# Mutating a nanobody against an Ada DNA repair metal-binding domain

The target was an Ada DNA repair metal-binding domain-containing protein from Alphaproteobacteria.

Target sequence: MHLDDDRLYAGLLERDAVLAGAALVCVTSTGIFCRLTCPARKPKRENCRFEPSVEACVAAGFRACKRCHPEGWQAGAQIFSPLAGSGSASASNP

Starting nanobody (both chains are numbered sequentially): QVQLQESGGGSVQAGGSLRLSCVASGSTYIFNVMDWYRQAPGKQRELVAGINDGGTTKYGDFVKGRFTISRDNAKNTVYLQMDSLKPEDTAVYYCAALQLRSRGNASLYWGHGTQVTVSS

Computed backbone of the complex, before any changes:
Amino acid sequence: MHLDDDRLYAGLLERDAVLAGAALVCVTSTGIFCRLTCPARKPKRENCRFEPSVEACVAAGFRACKRCHPEGWQAGAQIFSPLAGSGSASASNP
Amino acid sequence: QVQLQESGGGSVQAGGSLRLSCVASGSTYIFNVMDWYRQAPGKQRELVAGINDGGTTKYGDFVKGRFTISRDNAKNTVYLQMDSLKPEDTAVYYCAALQLRSRGNASLYWGHGTQVTVSS
């Protein structure tokens, strides 16, 4: 059992708010994806696939949970502003 | 290359306090989730505390209010204030930063560890 997956799965079981912006869970047995804080019944570990974005979940063929509405989920900073100047007026594109 | 470096470990008598620091270097970015883990000889690593970029915290059950995790995003640093230390807290303490890789793989970046020794 991988230590990294253990952190995410333990957080899923506990609805760990620290992880709210870290990942989504794709539930392979149901075909839905959820926020880690979703109030619904917790899936078995072997049915969990953790993904970094809504786009990754959708690309993998999962649909949004109707209880936690993960389609509006915002990733927390893994990297805050990796292109800090890219969106600034300094680019001044004509 | 992101590097995590712990400091602040050492020896203290039971009931004492230590403050650990972990500085992330080699990146202009902060991590969403940063954790402290510990590992005593012959035991598995266990989560001590975690904190996210918004300041939400979580503690292992054994902490019982004795430790406080905090972070300073401007310094890319996470701290662990450890009070009321017990001999059972003797371990190597590791800073970790959680990164989710593509296709559902998660990984932790790990520091080198700092020794904490609590004598009775």

Every structure and binding outcome described here was predicted by computation, not measured.

## N52→I and D53→S

Judged against the starting design, our first reference, the N52→I, D53→S candidate had a looser predicted hold. In CDR2, N52 had hydrogen-bonded to the backbone of target A17 and V18, and D53 to that of A77. Isoleucine lay against target V18, G21 and A22, but its side chain cannot hydrogen-bond, and serine found no lasting partner. Losing those polar anchors may have been the cost.

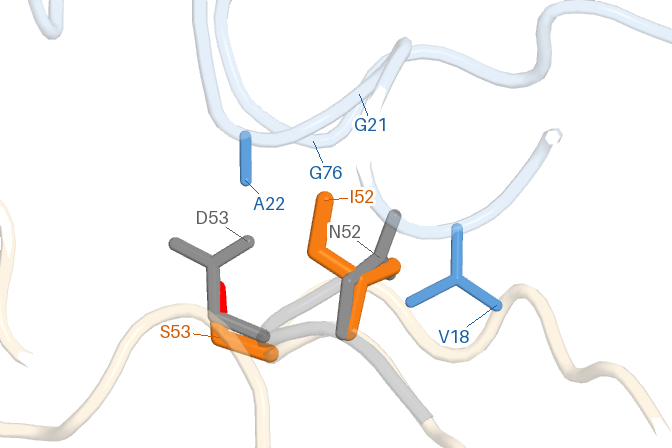
N52→I and D53→S near target V18, G21, A22 and G76, with old side chains gray, new ones orange and target residues blue. These views use one predicted model apiece and draw its polar contacts as dashes; the text counts only contacts that most of the models share.

## Y29→F, V33→F and L98→N

The Y29→F, V33→F, L98→N candidate was predicted to be a much weaker binder than the reference. The original residues had rested on hydrophobic target side chains: Y29 on I79, V33 on V18 and L19, and L98 on L8. The mutant could not be placed reliably, so crowding at 33 and unwelcome polarity at 98 are only guesses.

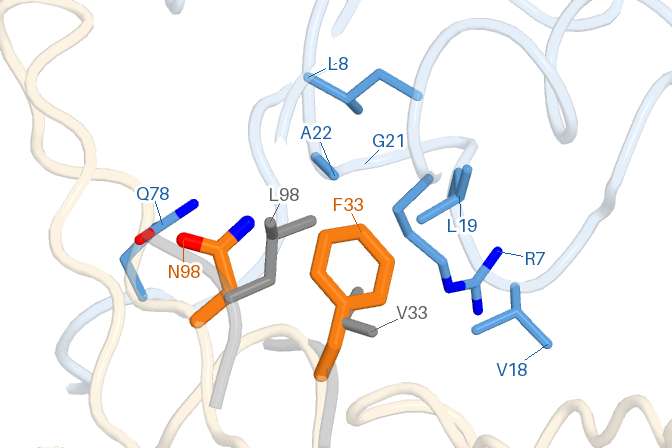
V33→F and L98→N overlaid on the reference pose, near target L8, V18 and L19.

## R103→G, N105→R and L108→E

Given R103→G, N105→R and L108→E in CDR3, the model expected improved binding, and this candidate became the reference. R103 had only grazed target R49 and E51, whereas glycine's backbone hydrogen-bonded to E51. Position 105 went from brushing target F50 to having no stable partner. L108 had rested on target L3 and D4; glutamate hydrogen-bonded to their backbone, despite sharing D4's charge. The pose also shifted, so no one mutation can take the credit.

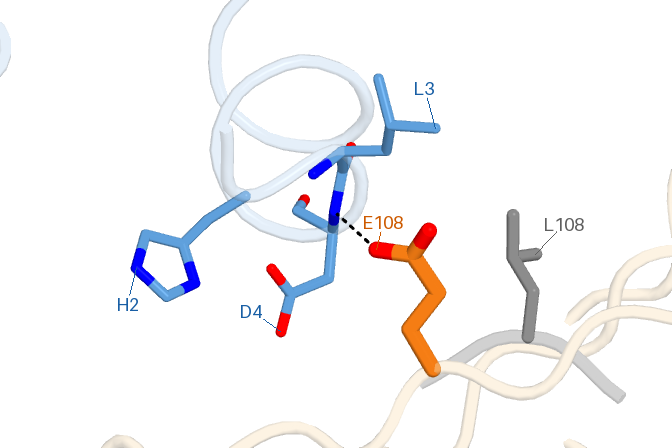
L108→E beside target H2, L3 and D4.

## I51→T and A106→Y

With I51→T and A106→Y, the modelled hold was neither firmer nor looser, and the reference stayed. Either residue at 51 only skimmed target V18. Tyrosine kept alanine's contact with target D4, reached L8 and hydrogen-bonded to D5, yet the extra contacts brought no evident gain.

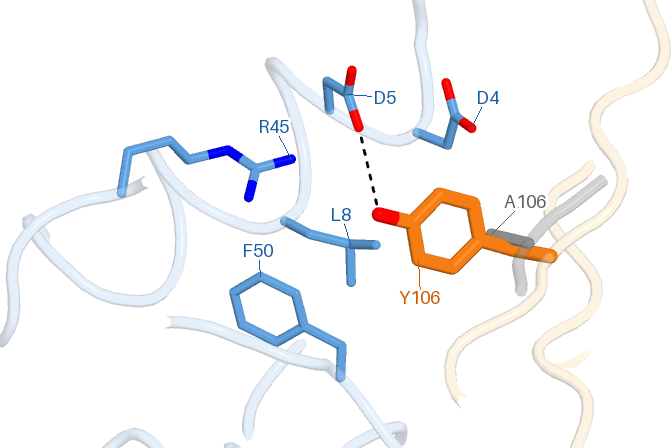
A106→Y near target D4, D5 and L8.

## R105→V and E108→F

The R105→V, E108→F candidate came out as a roughly equivalent binder in the predictions and was not kept. Neither residue at 105 had a steady partner. Phenylalanine gave up glutamate's hydrogen bonds to lie against target D4, R7 and L8, perhaps an even trade of polar for nonpolar contact.

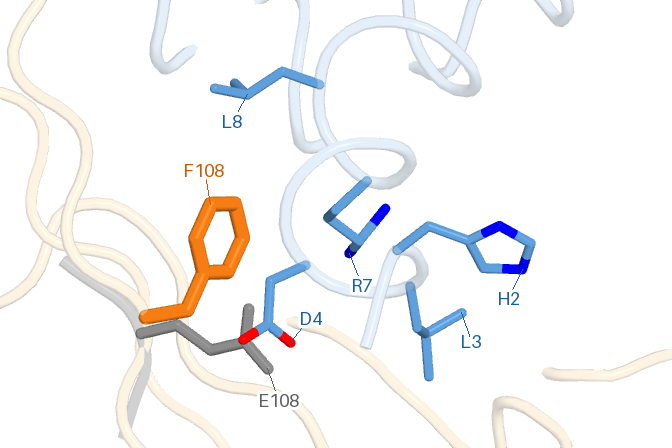
E108→F among target L3, D4, R7 and L8.

## K58→H, G104→L and A106→S

Given K58→H, G104→L and A106→S, the model expected diminished binding. Histidine touched target D16 and V18 but lacked lysine's salt bridges to E14 and D16. Leucine lost G104's backbone hydrogen bond to target E51, and serine loosened the contact with D4. The candidate did not separate these losses.

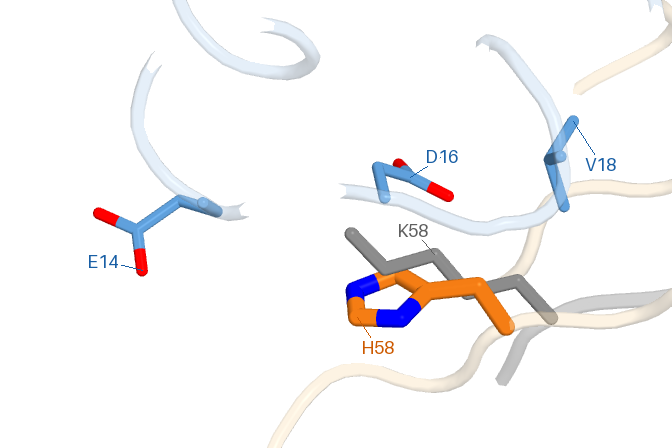
K58→H near target E14, D16 and V18.

## S102→P, G104→R and S107→T

The S102→P, G104→R, S107→T candidate had a firmer predicted hold and became the reference. Where serine 102 had hardly reached the target, proline settled against P52 and A56. Its ring suits that nonpolar patch and may also stiffen CDR3. Arginine gave up the hydrogen bond to target E51 and just grazed F50, while position 107, previously unengaged, met target M1.

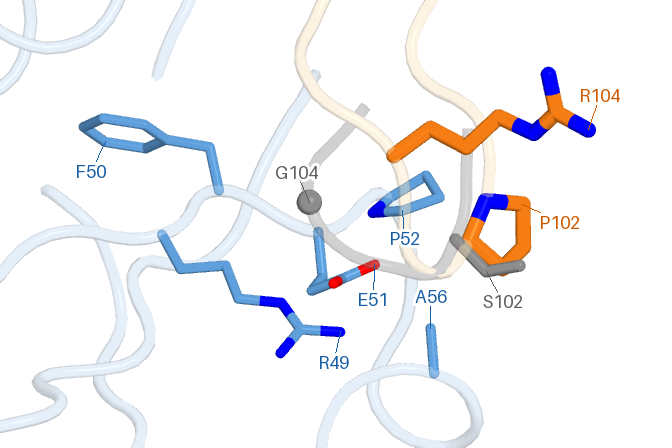
S102→P and G104→R near target F50, E51, P52 and A56.

## L100→K and R105→H

The L100→K, R105→H candidate was a weaker predicted binder than the reference. L100 had nestled among target L8, A23, F50 and P52. In a shifted pose, lysine formed a salt bridge with D5 and a hydrogen bond to F50's backbone, but left L8 and A23. Histidine replaced R105's salt bridge to target D5 with a hydrogen bond. A charge may be a poor fit for leucine's hydrophobic site.

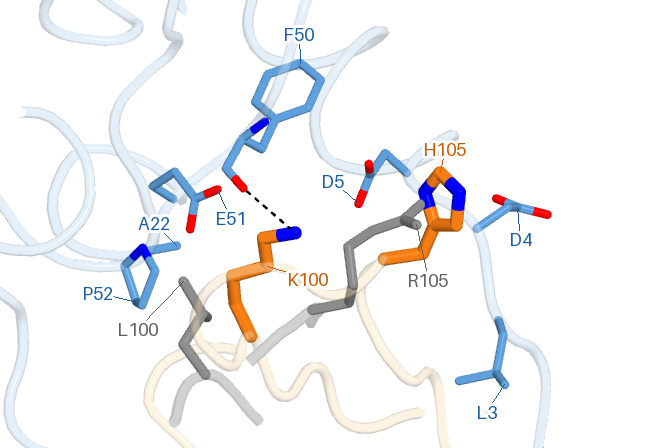
L100→K and R105→H near target D4, D5, F50 and P52, with the old binder overlaid on the new pose.

## K58→G and Q99→L

Given K58→G and Q99→L, the model expected improved binding, making this the new reference. Glycine abandoned the salt bridges to target E14 and D16 and merely brushed V18, while neither residue at 99 engaged the target. The contacts do not explain the gain, but those salt bridges were evidently dispensable.

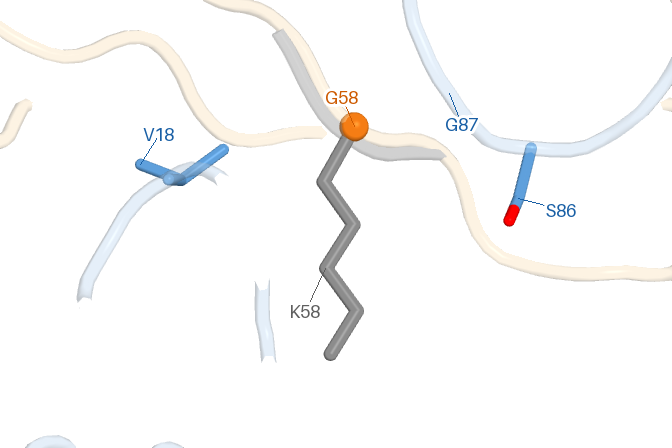
K58→G near target V18, S86 and G87, with the old binder overlaid on the new pose.

## Y59→W and L100→Q

With Y59→W and L100→Q, the predicted hold was far looser, and no trustworthy pose emerged. Y59 had made no steady contact, whereas L100 had sat against target A23 and P52. A polar residue on that patch is a plausible cause, though tryptophan may have contributed.

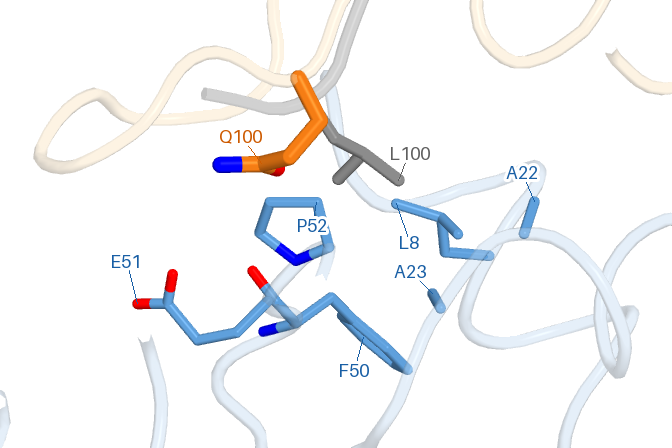
L100→Q overlaid on the reference pose, near target A23, F50 and P52.

## P102→F, R104→I and A106→R

The P102→F, R104→I, A106→R candidate was modelled as a much weaker binder. Phenylalanine left target P52 for A56 and A59, and isoleucine lost a glancing contact with F50. Arginine 106 formed salt bridges with target D4 and D5, which alanine had only skimmed. However, the binder's L100 lost target A23 and G103 lost its bond to E51, suggesting a disturbed CDR3 fit.

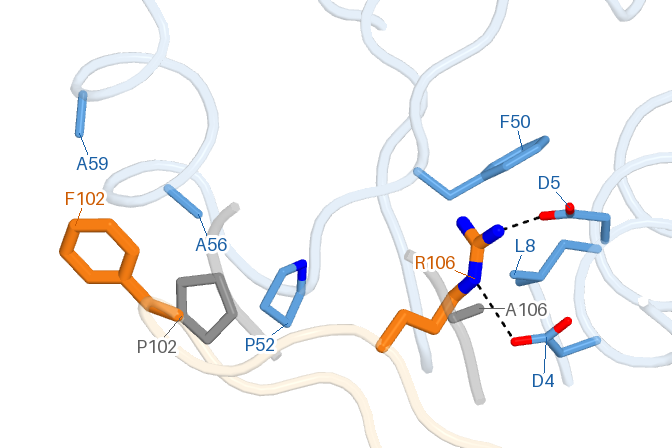
A106→R and P102→F near target D4, D5, P52, A56 and A59.

## D35→Q and N52→W

Given D35→Q and N52→W, the model expected greatly diminished binding and settled on no reliable pose. D35 had formed a salt bridge with target R7, and N52 a hydrogen bond to V18's backbone. Glutamine lacks the charge for the former, and tryptophan is probably too bulky for the latter.

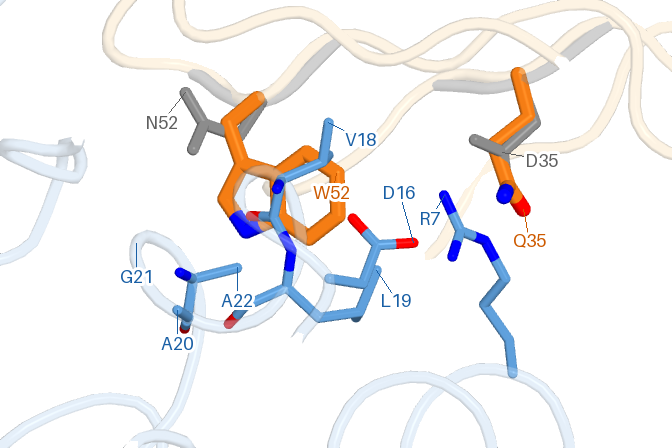
N52→W and D35→Q overlaid on the reference pose, near target R7, V18 and G21.

## D53→A, T57→A and R105→T

The D53→A, T57→A, R105→T candidate had about the same predicted hold despite a shifted pose, so the reference stood. By now these residues only brushed target G76, V18 and D4, respectively. Afterwards 53 had no steady partner, 57 still grazed V18, and threonine 105 leaned on D4. Little seems to have depended on them.

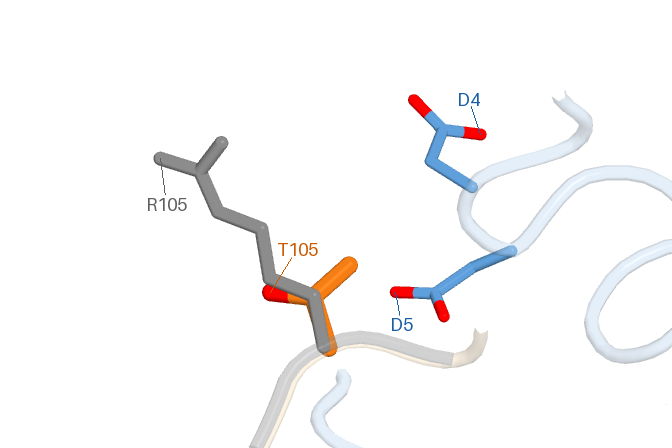
R105→T beside target D4 and D5, with the old binder overlaid on the new pose.

## G58→A, R105→N and T107→D

The G58→A, R105→N, T107→D candidate was predicted to be a comparable binder and was not adopted. The pose moved, with alanine lightly touching target D16 as well as V18. Asparagine lost a faint contact with target D4, while the previously unengaged 107 bonded to D4 through its backbone. These positions appear tolerant.

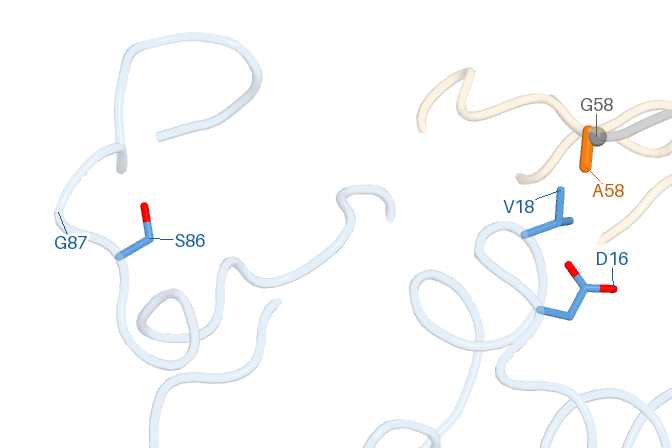
G58→A near target D16 and V18.

## D35→N, Y59→T and L100→F

Given D35→N, Y59→T and L100→F, the model expected sharply diminished binding, in a different pose. Asparagine lost the salt bridge to target R7 and lay against V18, and threonine grazed F80. Phenylalanine left target A23 and P52 for G21, A22, A75 and G76. The missing charge or the larger ring could have dislodged the binder.

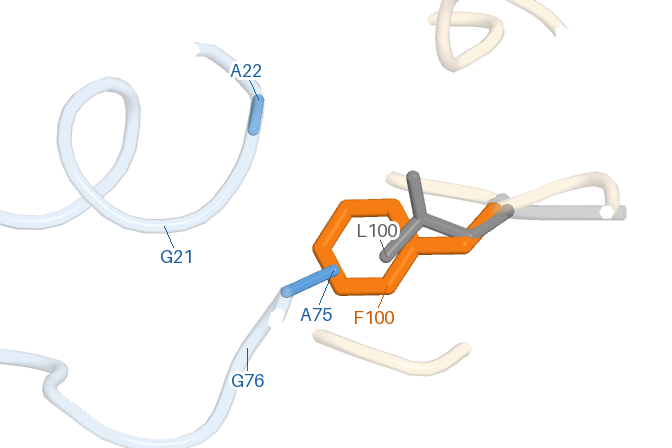
L100→F near target G21, A22, A75 and G76, with the old binder overlaid on the new pose.

## D35→T, P102→K and A106→F

With D35→T, P102→K and A106→F, the computed hold was far looser, again in a different pose. Threonine lost target R7 and only skimmed V18, and lysine found nothing to replace proline's seat on P52 and A56. Phenylalanine reached target A22 and A75 and made a backbone hydrogen bond with L3, apparently poor compensation.

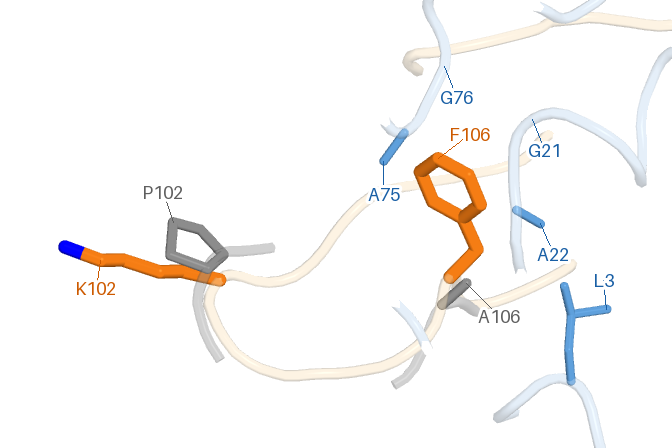
A106→F and P102→K with target L3, A22 and A75, the old binder overlaid on the new pose.

## T56→Y, L99→E and R104→G

The T56→Y, L99→E, R104→G candidate was a much weaker predicted binder and could not be positioned reliably. T56 had fitted against target A17 and A77, where tyrosine may be too large. L99 had no lasting contact and R104 only a slight one with target F50, so any effect from them may have come through CDR3's shape.

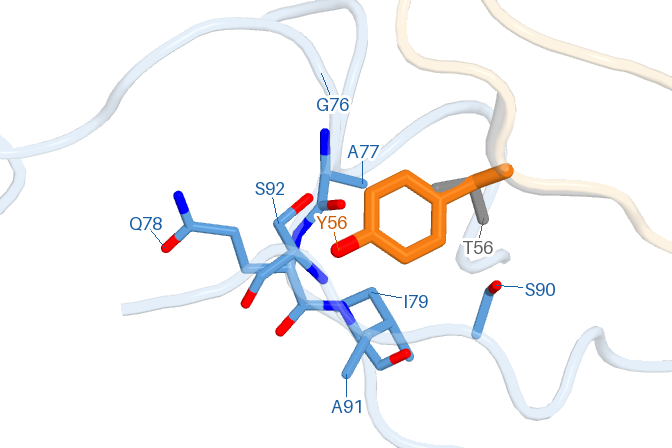
T56→Y overlaid on the reference pose, near target G76, A77, Q78 and I79.

## I51→V, N52→F and Y59→R

Given I51→V, N52→F and Y59→R, the model expected greatly diminished binding, without a dependable pose. I51 had hardly met target V18, and Y59 had no steady partner. Phenylalanine cannot reproduce N52's hydrogen bond to V18's backbone, making it the likeliest cause.

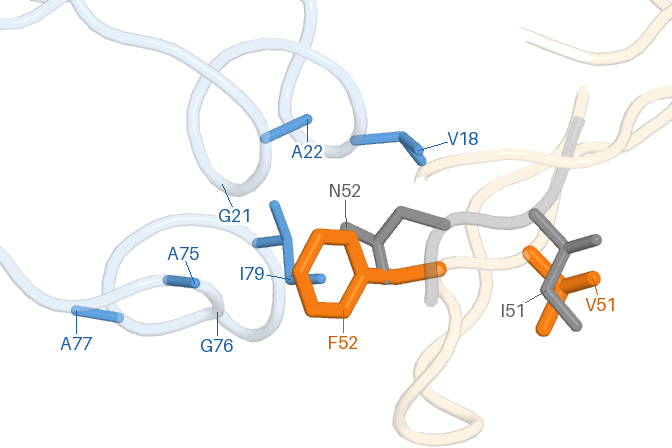
N52→F and I51→V near target V18, G21 and A22.

## The resulting design

The best design carried K58→G, Q99→L, S102→P, R103→G, G104→R, N105→R, S107→T and L108→E. It was predicted to bind far better than the start, with moderate confidence in its interface.

Final sequence: QVQLQESGGGSVQAGGSLRLSCVASGSTYIFNVMDWYRQAPGKQRELVAGINDGGTTGYGDFVKGRFTISRDNAKNTVYLQMDSLKPEDTAVYYCAALLLRPGRRATEYWGHGTQVTVSS

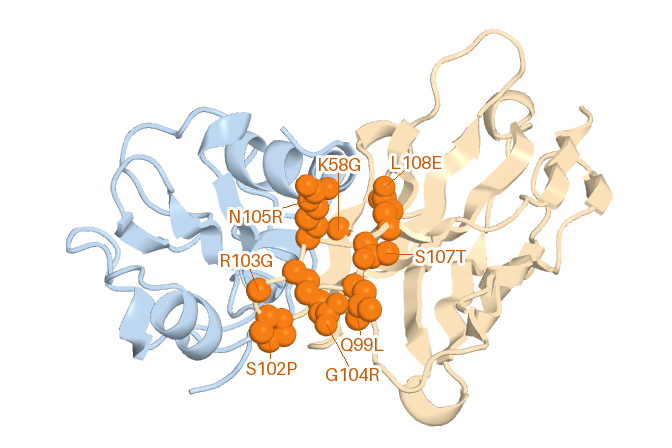
The final complex, target pale blue and binder pale orange, with side chains that differ from the start as orange spheres.

## What this target wants

The predictions favor aspartate at binder position 35, paired with target R7, and asparagine at 52, bonded to V18's backbone. Around these, they favor modestly sized side chains: V33 on target V18 and L19, T56 on A17 and A77, and L98 on L8. In CDR3, they favor L100 on target A23 and P52, P102 on P52 and A56, and G103 offering its backbone to E51.

Avoid neutralizing 35, making 52 hydrophobic, putting polar residues at 100, or introducing aromatics at 33, 56, 100 or 102. Changes to Y59 also fared badly, though always alongside a mutated anchor. Positions 105, 107 and 108 looked more forgiving, and extra salt bridges did not guarantee better predicted binding. Because mutations always came in groups, each of these preferences remains an inference.